Shaping an antibody against a Paenibacillus stalk domain-containing protein

A loop glutamate, next to a lysine and near a patch of isoleucines and valines, marks this site on a stalk domain-containing protein from Paenibacillus peoriae.

Target sequence: MQIIRSAIMVPLRVTVNPLNFKVQVGNEKETIVLDNGLVTTTLTIGTNNYYVQSSHAIGMSTPTKLSAAPTITKGNVYVPVEMYNILYSESACRI

Starting antibody Fv: VH: EVQLVESGGGLVQPGGSLRLSCAASGFTVSDSFNHWVRQAPGKGLEWVARILVNLGWINYADSVKGRFTISADTSKNTAYLQMNSLRAEDTAVYYCARQPDDSTLRRLDYWGQGTLVTVSS VL: DIQMTQSPSSLSASVGDRVTITCRASQDISDKLAWYQQKPGKAPKLLIYSADTLESGVPSRFSGSGSGTDFTLTISSLQPEDFATYYCQQTKDVRLTFGQGTKVEIK

Modelled complex:
Amino acid sequence: MQIIRSAIMVPLRVTVNPLNFKVQVGNEKETIVLDNGLVTTTLTIGTNNYYVQSSHAIGMSTPTKLSAAPTITKGNVYVPVEMYNILYSESACRI
Amino acid sequence: EVQLVESGGGLVQPGGSLRLSCAASGFTVSDSFNHWVRQAPGKGLEWVARILVNLGWINYADSVKGRFTISADTSKNTAYLQMNSLRAEDTAVYYCARQPDDSTLRRLDYWGQGTLVTVSS
Amino acid sequence: DIQMTQSPSSLSASVGDRVTITCRASQDISDKLAWYQQKPGKAPKLLIYSADTLESGVPSRFSGSGSGTDFTLTISSLQPEDFATYYCQQTKDVRLTFGQGTKVEIK
């Protein structure tokens, strides 16, 4: 756990594994795409804009801001702790 | 103390191959980005490639894409640059450099001493 | 790729002089800029990152300023050990690019 400017940061895998997200890494612009068949989201390291939408959506999503941007520490991705609740809520609405 | 030590430079003919090594100490090579930067004699700095092992992020400069391959062996704490189809314009001192794990700043805080690669007939 | 253009390419100065080197990016890079010093036969050494943050162990006579596209490295009182070549580097894009360098020579 890390604290960055009042944000509590947790490892990405801790956030997404309980919700069965597949993790796909993008080399360009240091992006990570999460998809569990119901919800997809895109993380850009250092950018506090999270694109969360239905996996079947067509068109552009509206970015969501959280308490901090995704970061890397010792080669691992960290996200704000509240990301779990957003991903869980969006996944539950799609069931 | 963070250190990077390059090796494997030498004289090679055009079309030849060479593998450079970057032995790291004072940090774990998988915890940070490793970069190769080269400098032709009397010229400026040119970025070549980078790798972050844990996420599989690898990028190349256009001038070397398809000919060079960056890799790392975490058990030896060493990064590598495999250089194939070498050309005269690849002649340079090759530096290994570290980008620290505070990911949003792509500064190079530690550099090795460099290893010279000469591509000549 | 983001192009970095340094000015001047070289300059001559005396010990004690105030030296100013500029760097221009081809697009807005916010404060994502680093400065390096390189002496002959040696690897570059990081001086400044985030445009104005001094790396640990770098003398306070070095300072950086700028944001967006225009950046400046200043040496407030040049010392004998400061005769070197200086490079700027944008730190915004994953594909790193450097300025062409500025050689600071003794007058």

All structures and outcomes here are computed, not measured, with each replacement judged by how a structure prediction rates the interface. Antibody residues carry H: or L: for the heavy or light chain, target residues have no prefix, and numbering is sequential along each chain. Each variant is built on and compared with the template, the best design so far.

What happens with H:R50N and H:L55S in CDR-H2, plus H:T104R and H:R106K in CDR-H3? The predicted loss is large. In the template both arginines form salt bridges with E30, H:L55 rests on V77, and H:T104 lies against I45 and G46. The variant cannot be placed reliably. Weaker charge pairing and lost nonpolar contact are plausible causes, but no single replacement can be blamed.

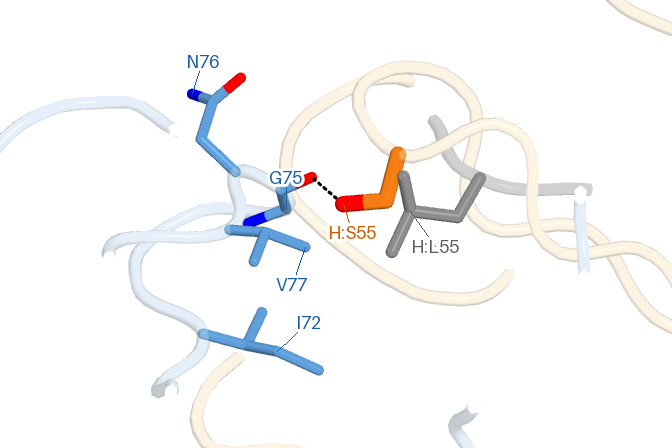
H:L55S is shown near I72, G75, N76 and V77, with the old side chain gray, the new one orange and target residues blue. These views use one predicted model apiece and draw its polar contacts as dashes; the description keeps to bonds found in a majority of the models.

How does H:D31E in CDR-H1 fare alongside H:R50Y, H:N59M and H:D101S? This variant ranks higher and becomes the template. H:Y50 trades the salt bridge to E30 for a hydrogen bond, while H:M59 lies against K29, where asparagine only grazed N27 and E28. H:E31 keeps the contacts with K74 and the G75 backbone. H:S101 gives up packing against T73 and K74 but hydrogen-bonds to the backbone of G75 as well as K74.

Elsewhere, H:W57 gains a hydrogen bond to the T31 backbone, H:L55 reaches I32, and H:F33 leaves I72. The added backbone bonds may help, though the credit belongs to the whole set.

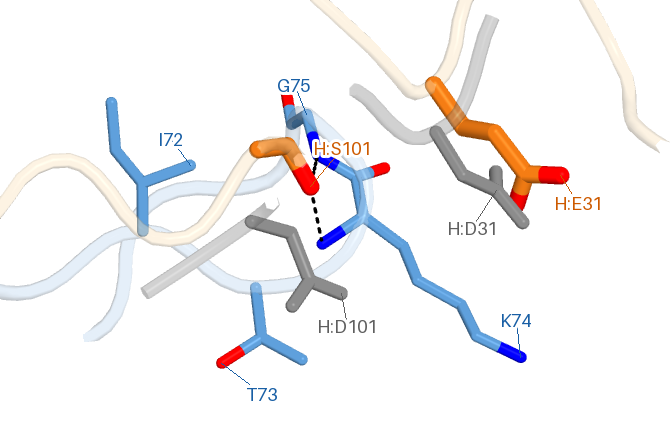
H:D101S and H:D31E are shown with I72, T73, K74 and G75.

What follows from H:Y50T, H:L52A, H:N54T and H:S101K? The modelled interface deteriorates sharply, leaving no trustworthy arrangement. H:Y50 bonded to E30, H:L52 skimmed I72 and G75, and H:N54 touched G75. Threonine may be too short to reach E30, and lysine too long for serine's place beside the K74–G75 backbone.

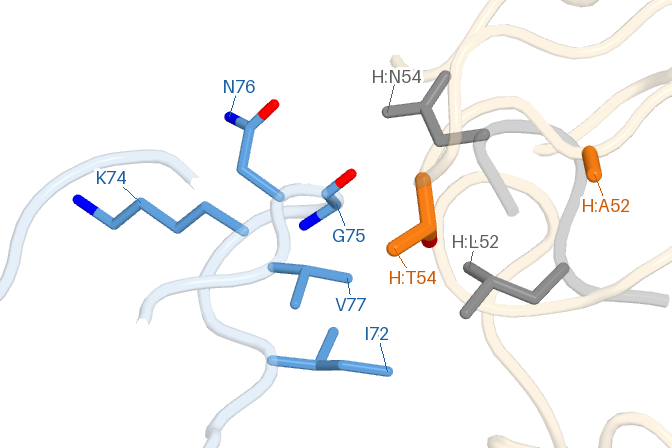
H:N54T and H:L52A appear beside I72 and K74 through V77.

What do H:L55Q and H:S103P do together? They bring a predicted gain, and both are carried forward. Leucine touched I32 and V77; glutamine keeps V77 and uses its amide to bond to the G75 backbone. Proline settles against I45, which serine hardly reached, and H:N54 gains a hydrogen bond to N76. Either the polar bonds or the new nonpolar contact could be responsible.

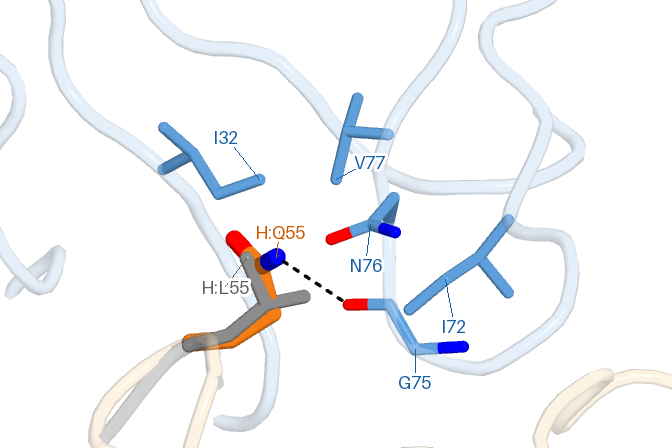
H:L55Q is drawn among I32, I72, G75, N76 and V77.

How does H:T104Y fare alone? It ranks far lower. This CDR-H3 threonine only brushes I45 and G46 in the template, so lost contacts explain little. The variant's placement is uncertain, but there may be no room for an aromatic ring.

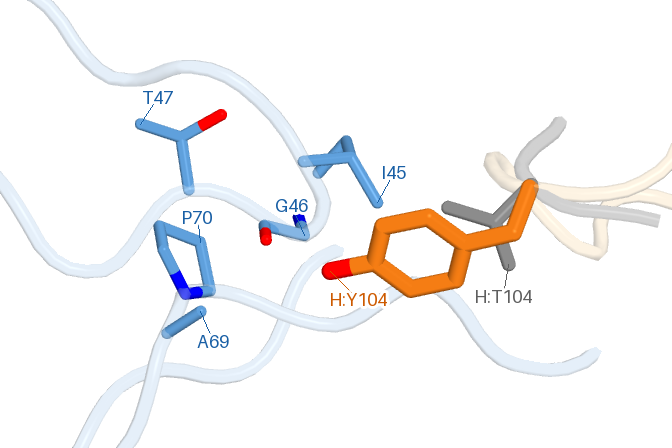
H:T104Y is overlaid on the template's pose near I45, G46 and T47.

What is the effect of H:W57F in CDR-H2? It is expected to reduce affinity. Tryptophan lies along E30, T31 and I32 and bonds to the T31 backbone. Phenylalanine touches V25, E30, I32, I45 and I72 but has no ring NH to donate. H:F33 also loses contact with E30, while H:L52 and H:P103 gain I72 and L:R95 gains K29. The added packing apparently cannot make up for tryptophan's fit and hydrogen bond.

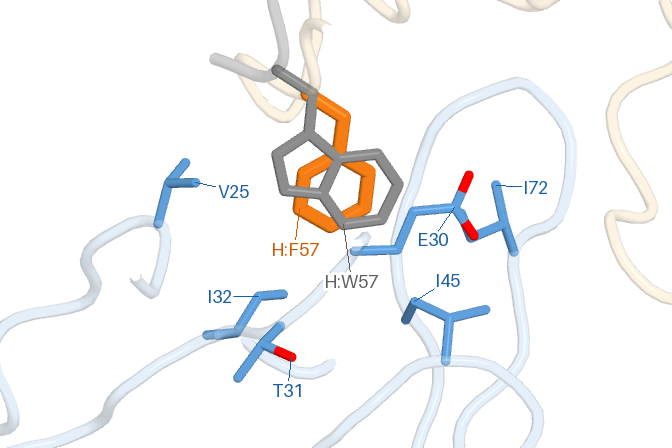
H:W57F is shown with V25, E30, T31, I32, I45 and I72.

What about H:S30T, H:L52N, H:S101R and H:D102F, spread across the heavy-chain loops? A large predicted loss results, with no dependable structure. H:S30, H:L52 and H:D102 made only glancing contact around I72 and G75, whereas H:S101 bonded to the K74–G75 backbone. Arginine and phenylalanine may crowd that turn.

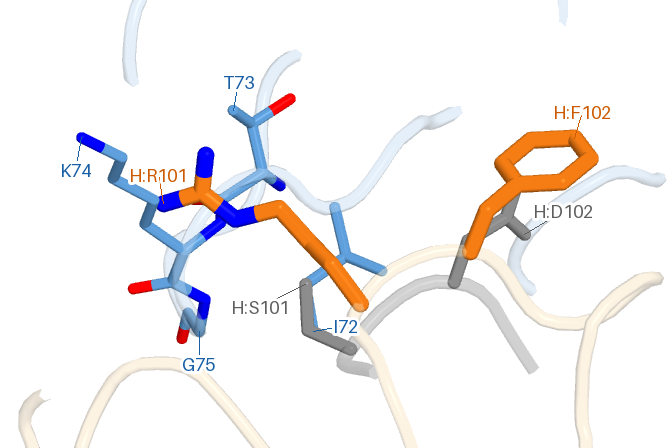
H:S101R and H:D102F are overlaid on the template's pose beside I72 through G75.

What happens when H:E31D, H:Y50R, H:Q55L and H:S101D restore starting residues? The variant ranks far lower. H:R50 regains its salt bridge with E30, but H:D31, H:L55 and H:D101 all lack their predecessors' bonds to the G75 backbone. Also gone are the bonds from H:N54 to N76 and H:W57 to T31, and a salt bridge from L:D93 to K29. This polar network seems to outweigh the recovered charge pair.

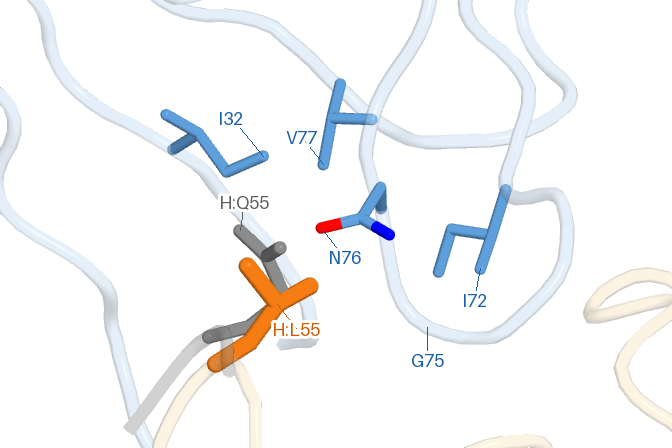
H:Q55L appears with I32, I72, G75, N76 and V77.

How does CDR-H1 respond to H:S30T and H:E31R? The modelled interface deteriorates greatly, and the new contacts cannot be read. H:S30 scarcely met G75, while H:E31 lay against K74 and bonded backbone to backbone with G75. Arginine would put a positive charge beside that lysine, a possible source of repulsion.

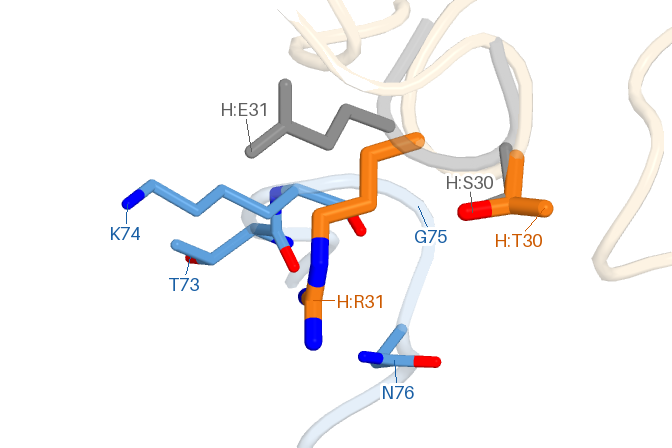
H:E31R and H:S30T are superimposed on the template's pose near T73 through N76.

What comes of H:N54F with H:W57N? Affinity is expected to fall steeply, and no clear binding geometry emerges. Phenylalanine cannot reproduce the side-chain bond from H:N54 to N76, and asparagine offers little of the surface that H:W57 laid over E30, T31 and I32. Either mismatch could matter.

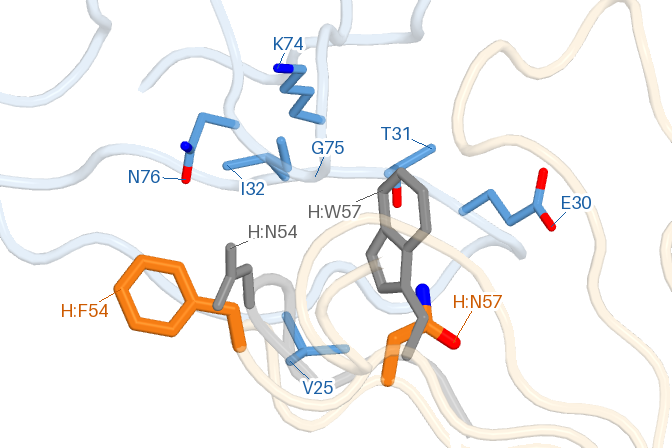
H:W57N and H:N54F are overlaid on the template's pose near E30 through I32 and K74 through N76.

Where does H:Y50F with H:N54S rank? It falls far below the template, without a reliable pose. Phenylalanine keeps the ring but drops the hydroxyl that bonded to E30, and serine may be too short to touch G75 and bond to N76. At least one of these polar groups seems important.

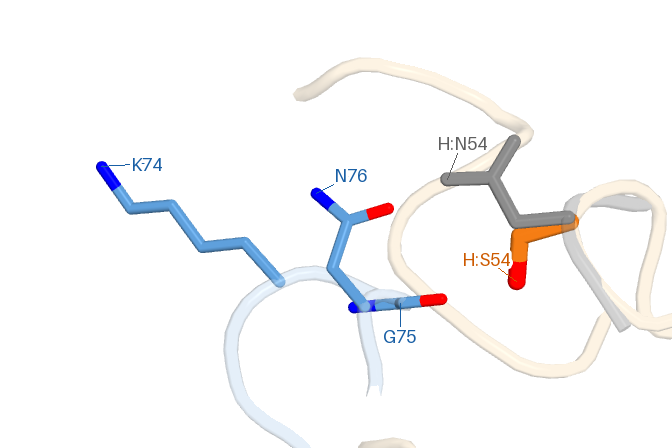
H:N54S is set on the template's pose beside K74, G75 and N76.

What results from H:S101T and H:R106K? The predicted loss is large, although both replacements are conservative. The structure is unresolved, but threonine's extra methyl may disturb the bonds to the K74–G75 backbone, and lysine may not match arginine's salt-bridge geometry at E30.

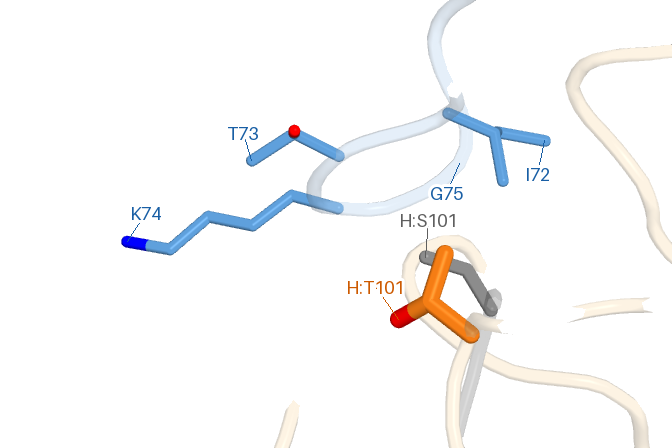
H:S101T is drawn with I72, T73, K74 and G75.

How do H:E31L and H:Y50P fare? They rank far lower, with no credible docking. Leucine removes the negative charge beside K74. Proline removes the ring and hydroxyl that met E30, and may also distort the base of CDR-H2.

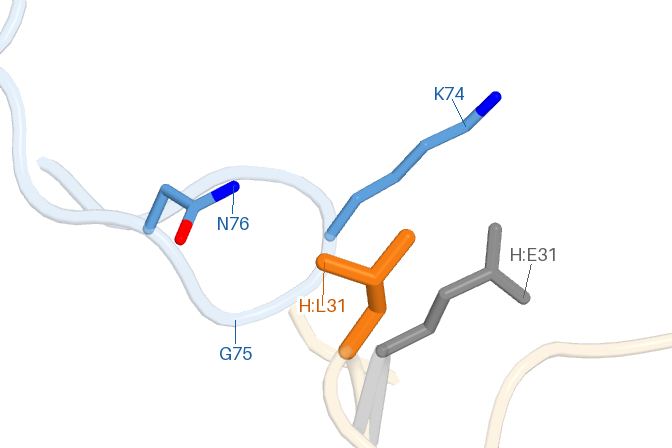
H:E31L is overlaid on the template's pose near K74, G75 and N76.

What if H:F33I in CDR-H1 accompanies L:D93E in CDR-L3? The modelled interface deteriorates severely, and its geometry becomes uncertain. H:F33 leaned on E30, and L:D93 paired with K29. Isoleucine lacks the flat ring, while glutamate keeps the charge but may carry it too far.

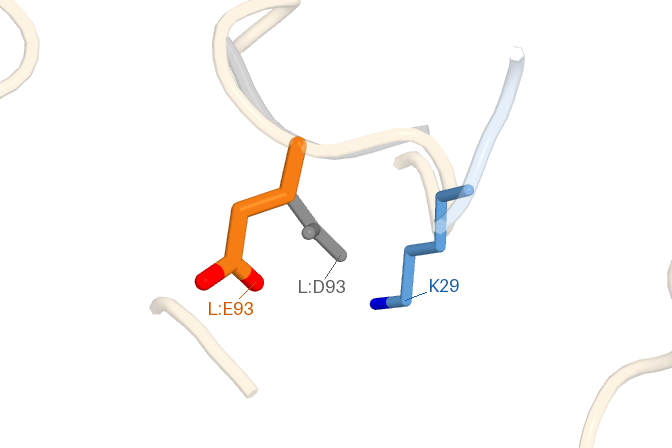
L:D93E is superimposed on the template's pose beside K29.

What does H:S101P do alone? It is expected to reduce affinity greatly, and the complex cannot be modelled with confidence. Serine bonded to the backbone of K74 and G75, and even the starting aspartate bonded to that of K74. Proline has neither a polar side chain nor a backbone NH, and may also bend CDR-H3 unfavorably.

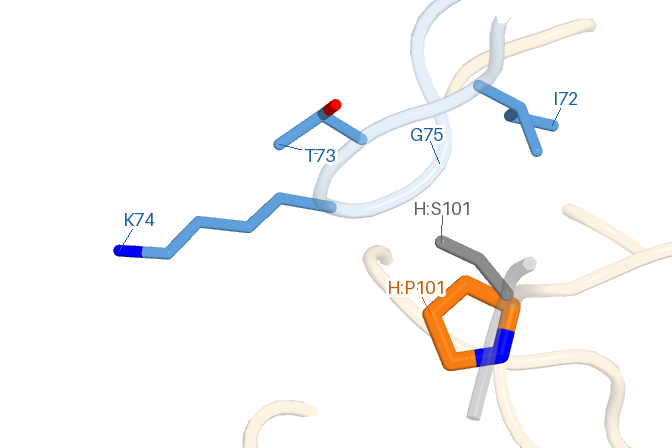
H:S101P appears beside I72, T73, K74 and G75.

How does L:V94A in CDR-L3 fare? It gives a predicted gain and is kept. Alanine touches K29 and E30 just as valine did, and neighboring L:R95 now lies against K29 despite their like charges. The smaller side chain may let the loop settle closer, though the contacts do not clearly explain the gain.

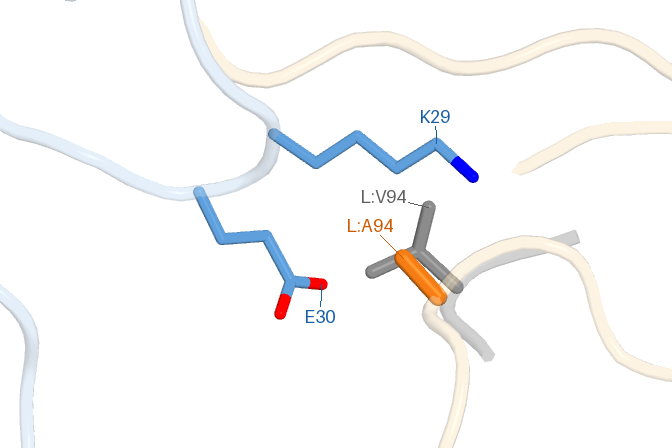
L:V94A is shown with K29 and E30.

What follows from H:F33D and H:N54G? The variant ranks far lower and has no convincing placement. Aspartate brings a negative charge to where the ring met E30, inviting repulsion, and glycine removes the side chain that touched G75 and bonded to N76.

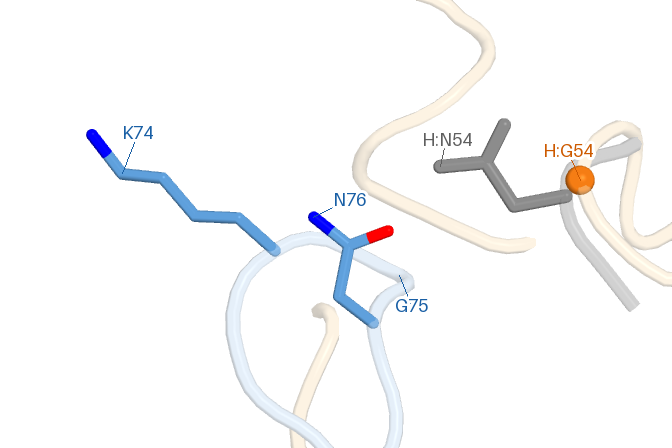
H:N54G is overlaid on the template's pose near K74, G75 and N76.

The best design carries H:D31E, H:R50Y, H:L55Q, H:N59M, H:D101S, H:S103P and L:V94A. It ranks far above the start, and its predicted interface is moderately confident.

Final sequence: VH: EVQLVESGGGLVQPGGSLRLSCAASGFTVSESFNHWVRQAPGKGLEWVAYILVNQGWIMYADSVKGRFTISADTSKNTAYLQMNSLRAEDTAVYYCARQPSDPTLRRLDYWGQGTLVTVSS VL: DIQMTQSPSSLSASVGDRVTITCRASQDISDKLAWYQQKPGKAPKLLIYSADTLESGVPSRFSGSGSGTDFTLTISSLQPEDFATYYCQQTKDARLTFGQGTKVEIK

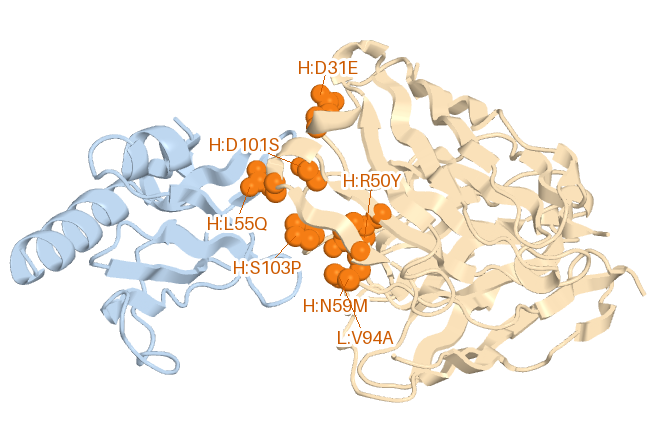
The whole final complex shows the target in pale blue, the binder in pale orange and side chains that differ from the start as orange spheres.

The predictions favor a binder that surrounds E30 with a hydroxyl from H:Y50, a positive charge from H:R106 and the aromatic rings of H:F33 and H:W57, the tryptophan also bonding to the T31 backbone. Along K74, G75 and N76 they favor hydrogen bonds, mostly to backbone, from acidic H:E31, small H:S101 and the amide-bearing H:N54 and H:Q55. Nonpolar H:P103 covers I45, while H:M59, acidic L:D93 and small L:A94 meet K29.

Single replacements give the firmest guidance: prefer tryptophan to phenylalanine at H:57 and alanine to valine at L:94, and avoid proline at H:101 and tyrosine at H:104. Less directly, the combined variants argue against bulk at H:101, positive charge beside K74, negative charge beside E30, and trimming the polar groups of H:Y50 and H:N54.